Designing a nanobody against a YCII-related protein

The target is a YCII-related domain-containing protein from an Anaerolineae bacterium, possibly a single domain of it. The site spans helices, strands and loops, mixing hydrophobic and polar side chains.

Target sequence: MYVINYTPGAAWIAGQSISDQPLMEHSSYLQQLFDEQRLLFAGPFLDNAGGMAIISVQNEVEAQAIVNCDPAVVNQIFQASLHPWLTLFDSHAGKSLKSRSANEA

Starting nanobody: QVQLQESGGGLEQAGDSLRLSCAASGLTFSNYISGWFRQAPGKEREFVAYIVSTSGSTYYTNSVKGRFTISRDNAKNTVYLQMNSLKPEDTAVYYCARRDIWGLPEDEKSYQYWGQGTQVTVSS

The predicted pose of the binder on its target:
Amino acid sequence: MYVINYTPGAAWIAGQSISDQPLMEHSSYLQQLFDEQRLLFAGPFLDNAGGMAIISVQNEVEAQAIVNCDPAVVNQIFQASLHPWLTLFDSHAGKSLKSRSANEA
Amino acid sequence: QVQLQESGGGLEQAGDSLRLSCAASGLTFSNYISGWFRQAPGKEREFVAYIVSTSGSTYYTNSVKGRFTISRDNAKNTVYLQMNSLKPEDTAVYYCARRDIWGLPEDEKSYQYWGQGTQVTVSS
């Protein structure tokens, strides 16, 4: 698994929250990754620091390609760092997908 | 452009139930946060609840937790607010709003699209 950490990039509108950034293409891109089962979690930090995504892909080359094709990264609204990640604590371990859909998604 | 229309408001007694609907029309999309806000007479508009379209995650302001339920029907492009155990302090104009999923969901200034509002009046 890989973590993408998003922070404000060069085209981030200064002095404005994440809500004021033109991120519609980014949202559509994440939906595509989710439909392809390559995105596990994504969302904004509620303190306006940016956001993160957790992706499930085979290798770092594939993960880096996901970052490089992200419209928010291409348009410099975000800058991104990519980190291979090992889950050590998982409260969802052994839970069904039904328990995830209502309360954990 | 997305256009939002609330319906289902009215006059109710304390303890009654009411369901509000928010129908979206125009350019439809599946990636949104939808929120309900309310404004009592002489008060600032306040956050009530939101739903994240992609995950189905919901959040409620403390005064409505356990009484109100937000839900969605993506096939009808409609969001609902089920209001149970109504109280006189729930009296307000209720607005639905919608925004990009990467927004801050409790901040009314972050919402791009707004309905015209529907009046809910709860008598004691």

Numbering is sequential along each chain, not by an antibody scheme. All structures and binding effects here are computed predictions, not measurements. The starting binder engages through CDR3: Trp102 lies among target residues including Tyr6, His26, Leu30, Pro44 and Phe78, Leu104 rests on Ile18 and Leu46, and Arg99 meets Ser19. Mutations are always in the binder, and each design is built from and compared with the best so far, called the reference.

1. R99K+L104Y, both in CDR3, is disfavored by the calculation. In the reference, both residues meet target Ser19, Arg99 by packing and Leu104 through a backbone hydrogen bond. The mutant cannot be placed reliably, so its contacts cannot tell us which change hurts.

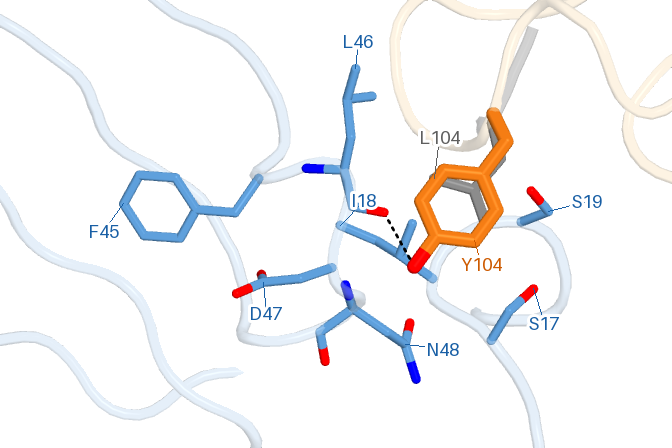
L104Y is shown with the old side chain gray, the new one orange and target residues, including Ile18, Ser19 and Leu46, blue. Dashes in these pictures mark polar contacts in a single prediction; the discussion ignores those that don't recur across predictions.

2. With N31T+I101N, predicted binding is stronger, and this becomes the reference. Both original residues only graze the target. Now Thr31 in CDR1 hydrogen-bonds to target Gln31, and Asn101 in CDR3 lies against target Met24. Binder Phe29 and Gln112 also gain packing on Gln31 and Met24, respectively. Either mutation could be responsible.

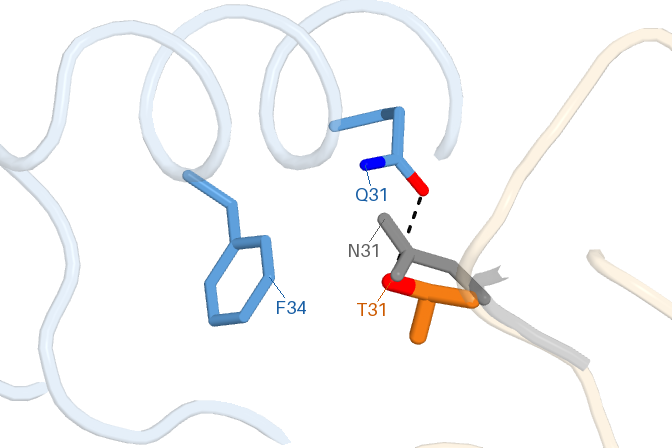
N31T is shown by target Gln31 and Phe34, with the old binder laid onto the new pose.

3. I33V+D100N raises predicted affinity and is carried forward. Position 33 in CDR1 has no lasting target contact either way. In CDR3, Asn100 gives up Asp100's backbone hydrogen bond to target Ser27, and binder Phe29 loses its packing. The contacts do not explain the gain.

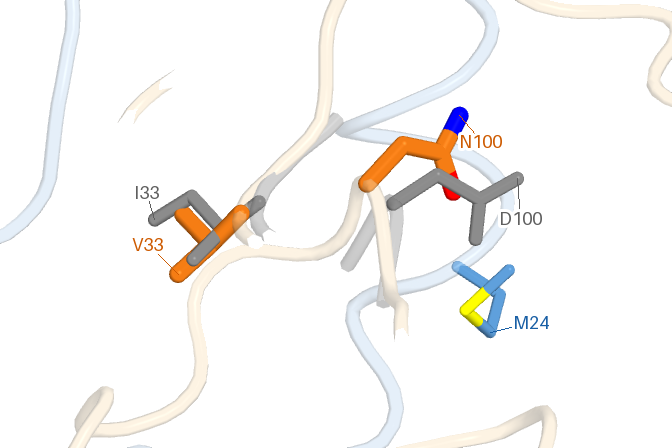
D100N and I33V are shown with target Met24.

4. G103D+P105Y is predicted to weaken binding greatly. In the reference CDR3, Gly103 skims target Ile18, Ser19 and Pro44, while Pro105 rests on Leu46. No dependable pose emerges for the mutant. Glycine and proline have unusual backbone preferences, so replacing both may disturb the loop's shape.

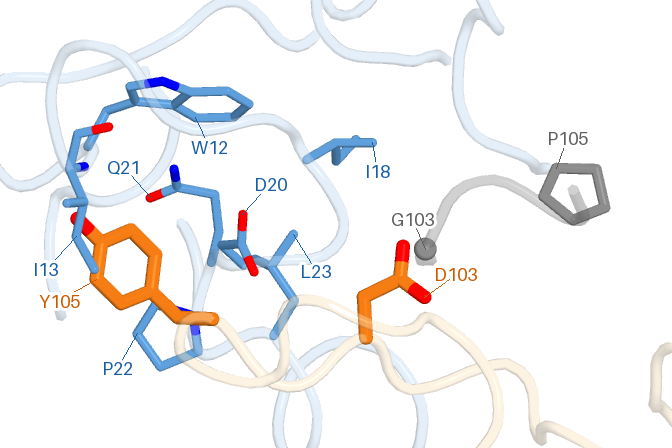
G103D and P105Y are laid onto the earlier pose, near target Trp12, Ile18 and Asp20.

5. Predicted affinity is far lower for N101S+L104W. The reference uses Asn101 against target Met24 and Leu104 against Ile18 and Leu46, but the mutant's placement is uncertain. As in design 1, an aromatic ring may be too bulky at 104, although neither design isolates that change.

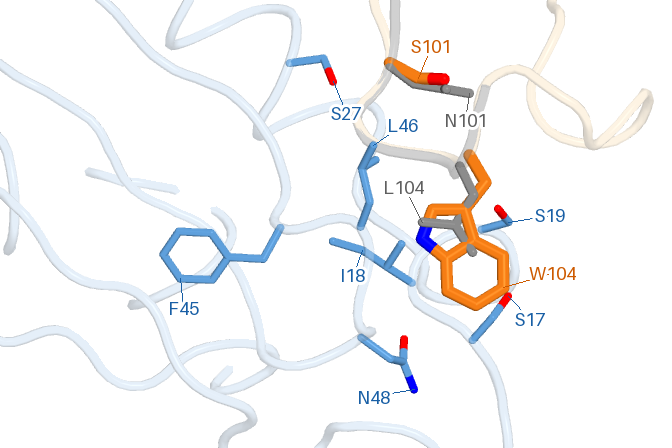
L104W and N101S appear with target Ile18, Ser27 and Leu46.

6. The calculation disfavors G103A+D107Y. Both new CDR3 side chains lie against target Ser19, but the hydrogen bond from Asp107 to that serine is gone. Packing may be a poor substitute for a polar partner at this hydroxyl, or the loop may need its glycine.

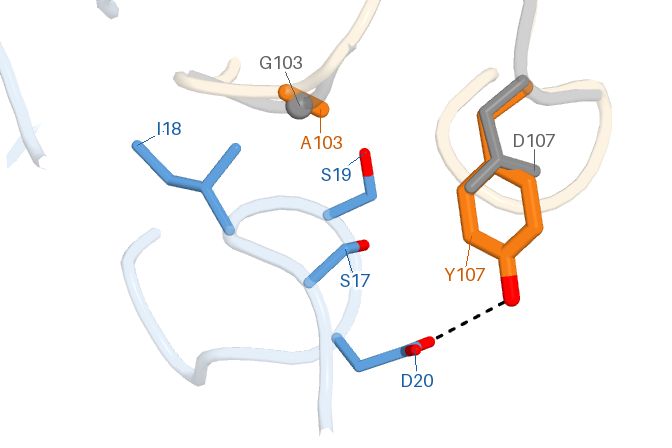
G103A and D107Y appear beside target Ser17 through Asp20.

7. N101R+L104I gives weaker predicted binding. Arg101 still meets target Met24, and Ile104 keeps leucine's packing on Ile18 and Leu46 and its backbone bond to Ser19. These unchanged contacts offer no explanation, though added charge or altered branching could matter.

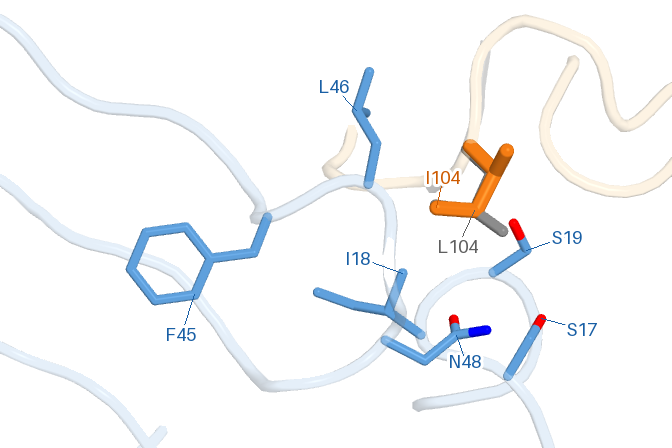
L104I is drawn with target Ile18, Ser19 and Leu46.

8. N101F+W102V is strongly disfavored. Phe101 stays on target Met24, but where Trp102 fills a broad pocket, valine packs against only Ile18 and Pro44. Its backbone bond to Ser27 survives, yet the binder shifts, losing the links from its Asp107 to Ser19 and its Gln112 to Met24. An underfilled pocket is the likeliest cause.

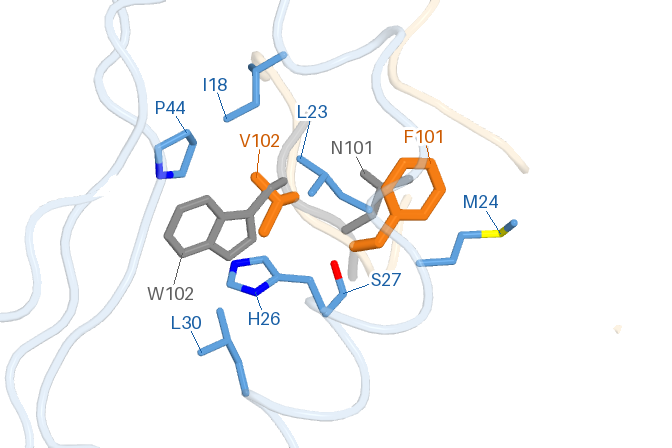
W102V and N101F are drawn among target Met24, His26, Leu30 and Pro44.

9. For S30Y+D107T, predicted binding is much weaker. Unlike the glancing Ser30, Tyr30 in CDR1 hydrogen-bonds to target Gln31 and Asp35 and lies against Phe34 and Asp35. Thr107, however, loses the hydrogen bond to target Ser19. That loss may outweigh the gains, or tyrosine may carry a cost the contacts do not reveal.

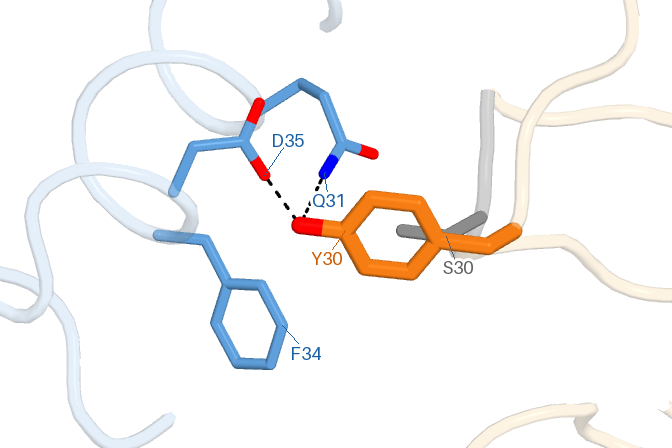
S30Y is shown with target Gln31, Phe34 and Asp35.

10. T54S+D107E leaves predicted affinity about the same, so the reference stays. Ser54 in CDR2 gives up only marginal contacts. The longer Glu107 keeps a carboxylate bonded to target Ser19 and also reaches Ser17, while binder Trp102 picks up Leu23, all without clear net benefit.

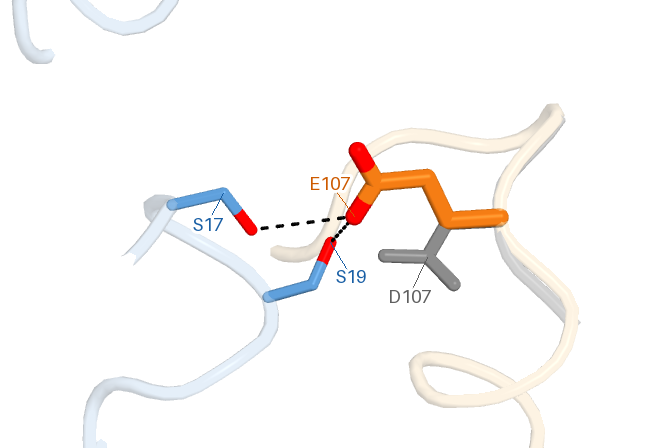
D107E is shown with target Ser17 and Ser19.

11. T31S+G103Y sharply lowers predicted affinity. It alters the threonine that bonds to target Gln31 and puts a large ring right after binder Trp102. Without a trustworthy pose the cause is uncertain, but a need for glycine at 103 would also fit designs 4 and 6.

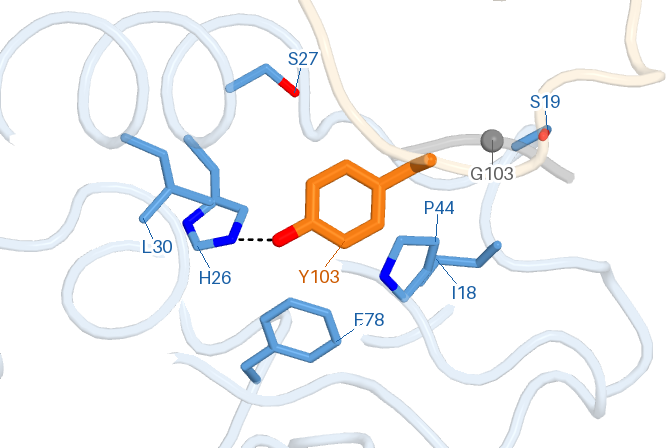
G103Y appears among target Ile18, His26, Pro44 and Phe78.

12. F29Y+N101R is predicted to weaken binding. Tyr29 in CDR1 just brushes target Gln31, where Phe29 has no stable contact, and Arg101 remains on Met24. Since design 7 shares the arginine, suspicion falls there, though it is never tested alone.

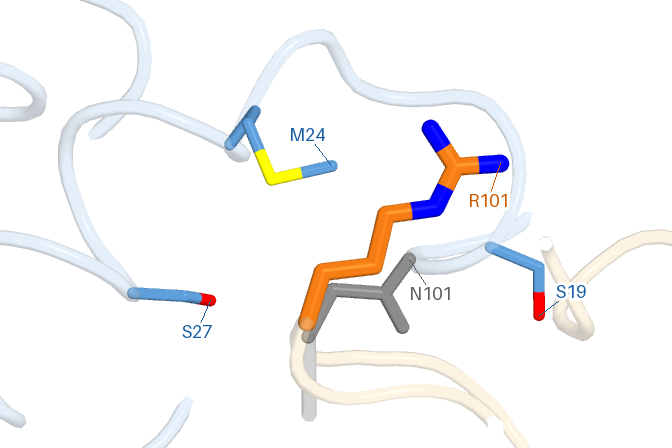
N101R appears with target Ser19, Met24 and Ser27.

13. F29S+R99Y is favored by the calculation and becomes the reference. The small, polar Ser29 hydrogen-bonds to target Gln31, while Tyr99, like Arg99 by this stage, has no persistent target contact. Binder Asn101 gains hydrogen bonds to the Met24 backbone and Ser27, and binder Ser110 replaces Asp107 as Ser19's partner. CDR3 seems to settle differently, through either mutation or both.

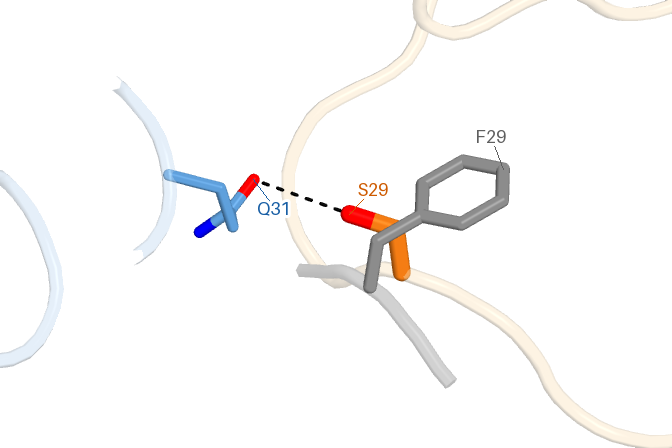
F29S is drawn beside target Gln31.

14. Predicted binding is weaker with W102F+S110N. Phe102 occupies much of the pocket but misses target Tyr6 and Ala42, suggesting that the smaller ring fills it less well. In the same loop, Asn110 touches target Ser19 without serine's hydrogen bond, and Asn101 loses its bonds to Met24 and Ser27.

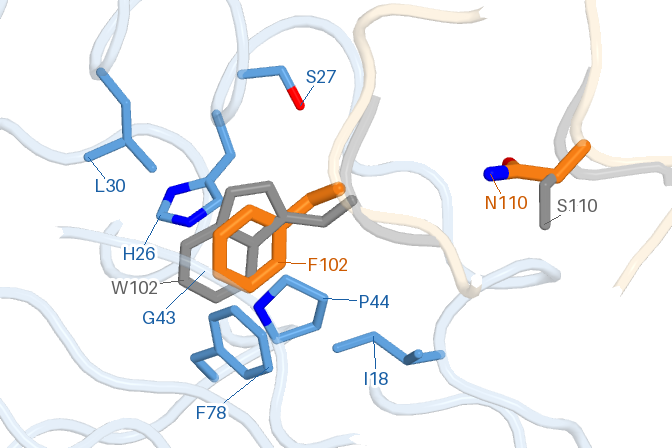
W102F and S110N are drawn with target His26, Leu30, Pro44 and Phe78.

15. The calculation heavily disfavors T54F+Q112F. Phe54 packs against target Phe34, which threonine only grazes, and Phe112 in CDR3 keeps glutamine's contact with Met24. Both pairings look chemically reasonable, and the contacts leave the large drop unexplained.

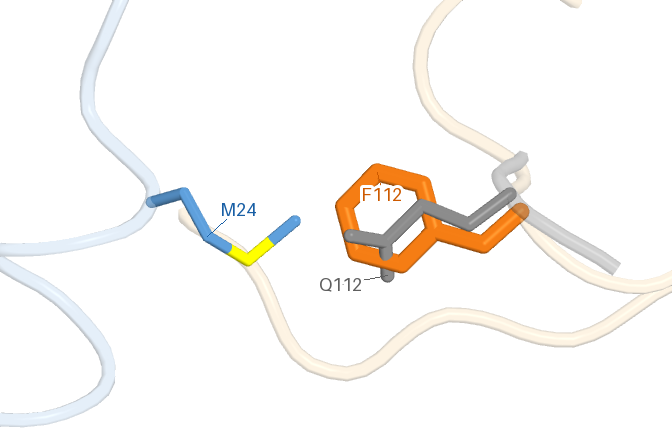
Q112F is shown beside target Met24.

16. P105L+D107S makes predicted binding far weaker. In the reference, Pro105 rests on target Leu46, while Asp107 now only skims Ser17 and Ser19. The mutant has no well-defined pose, as in design 4, which hints that proline's rigidity supports the loop.

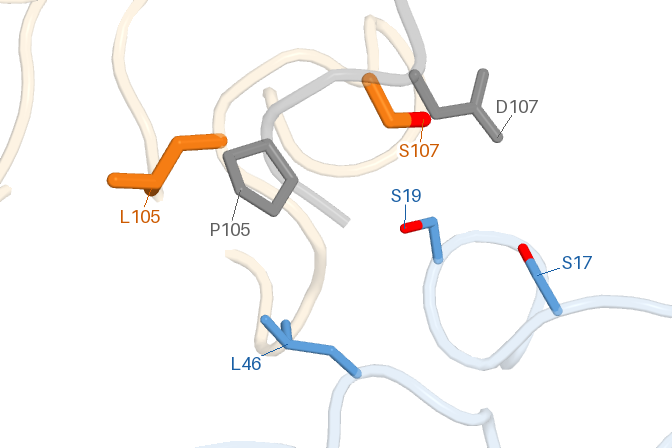
D107S and P105L are shown with target Ser17, Ser19 and Leu46.

17. With W102N+Q112M, predicted affinity is much lower. Asn102 touches target Leu23 and Met24 and hydrogen-bonds to Ser27, but seems too small and polar for the pocket. Met112 loses its hold on Met24, the binder moves, and both CDR1 bonds to target Gln31 disappear. A regained bond from Asp107 to target Ser19 does not compensate.

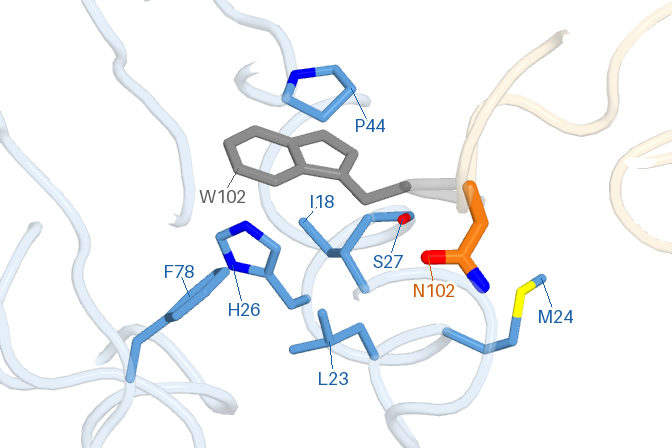
W102N appears with target Leu23, Met24, Ser27 and Phe78.

The best overall is design 13, which carries F29S+N31T+I33V+R99Y+D100N+I101N. Its interface is modelled with confidence, and its predicted binding is far stronger than that of the starting nanobody.

Final nanobody: QVQLQESGGGLEQAGDSLRLSCAASGLTSSTYVSGWFRQAPGKEREFVAYIVSTSGSTYYTNSVKGRFTISRDNAKNTVYLQMNSLKPEDTAVYYCARYNNWGLPEDEKSYQYWGQGTQVTVSS

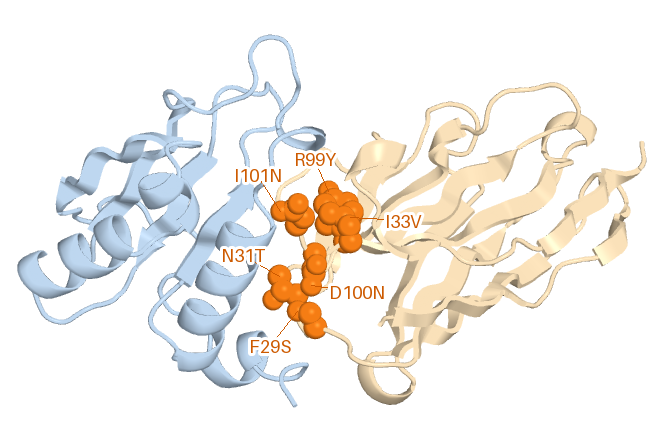
The final complex is shown with the target pale blue, the binder pale orange and side chains that differ from the start as orange spheres.

The predictions favor a binder built around a large aromatic at 102, with tryptophan the best of those tried in the target pocket lined by Tyr6, His26, Leu30, Pro44 and Phe78. Next along the loop, they favor glycine at 103, leucine at 104 against target Ile18 and Leu46, and proline at 105, also on Leu46.

Around this core, the preferred side chains are polar. Binder Ser29 and Thr31 bond to target Gln31, Asn101 to the Met24 backbone and Ser27, and Ser110 to Ser19. Binder Gln112 rests on Met24, and Lys109, never varied, forms a salt bridge with target Asp20. At 107, only designs with an acidic residue hold their ground.

The calculations argue against shrinking Trp102, replacing Gly103 or Pro105, and placing aromatics at 104 or arginine at 101. Extra aromatic contacts with target Phe34 appear only in disfavored designs. Because every mutation comes with a partner, these preferences for single positions remain inferences.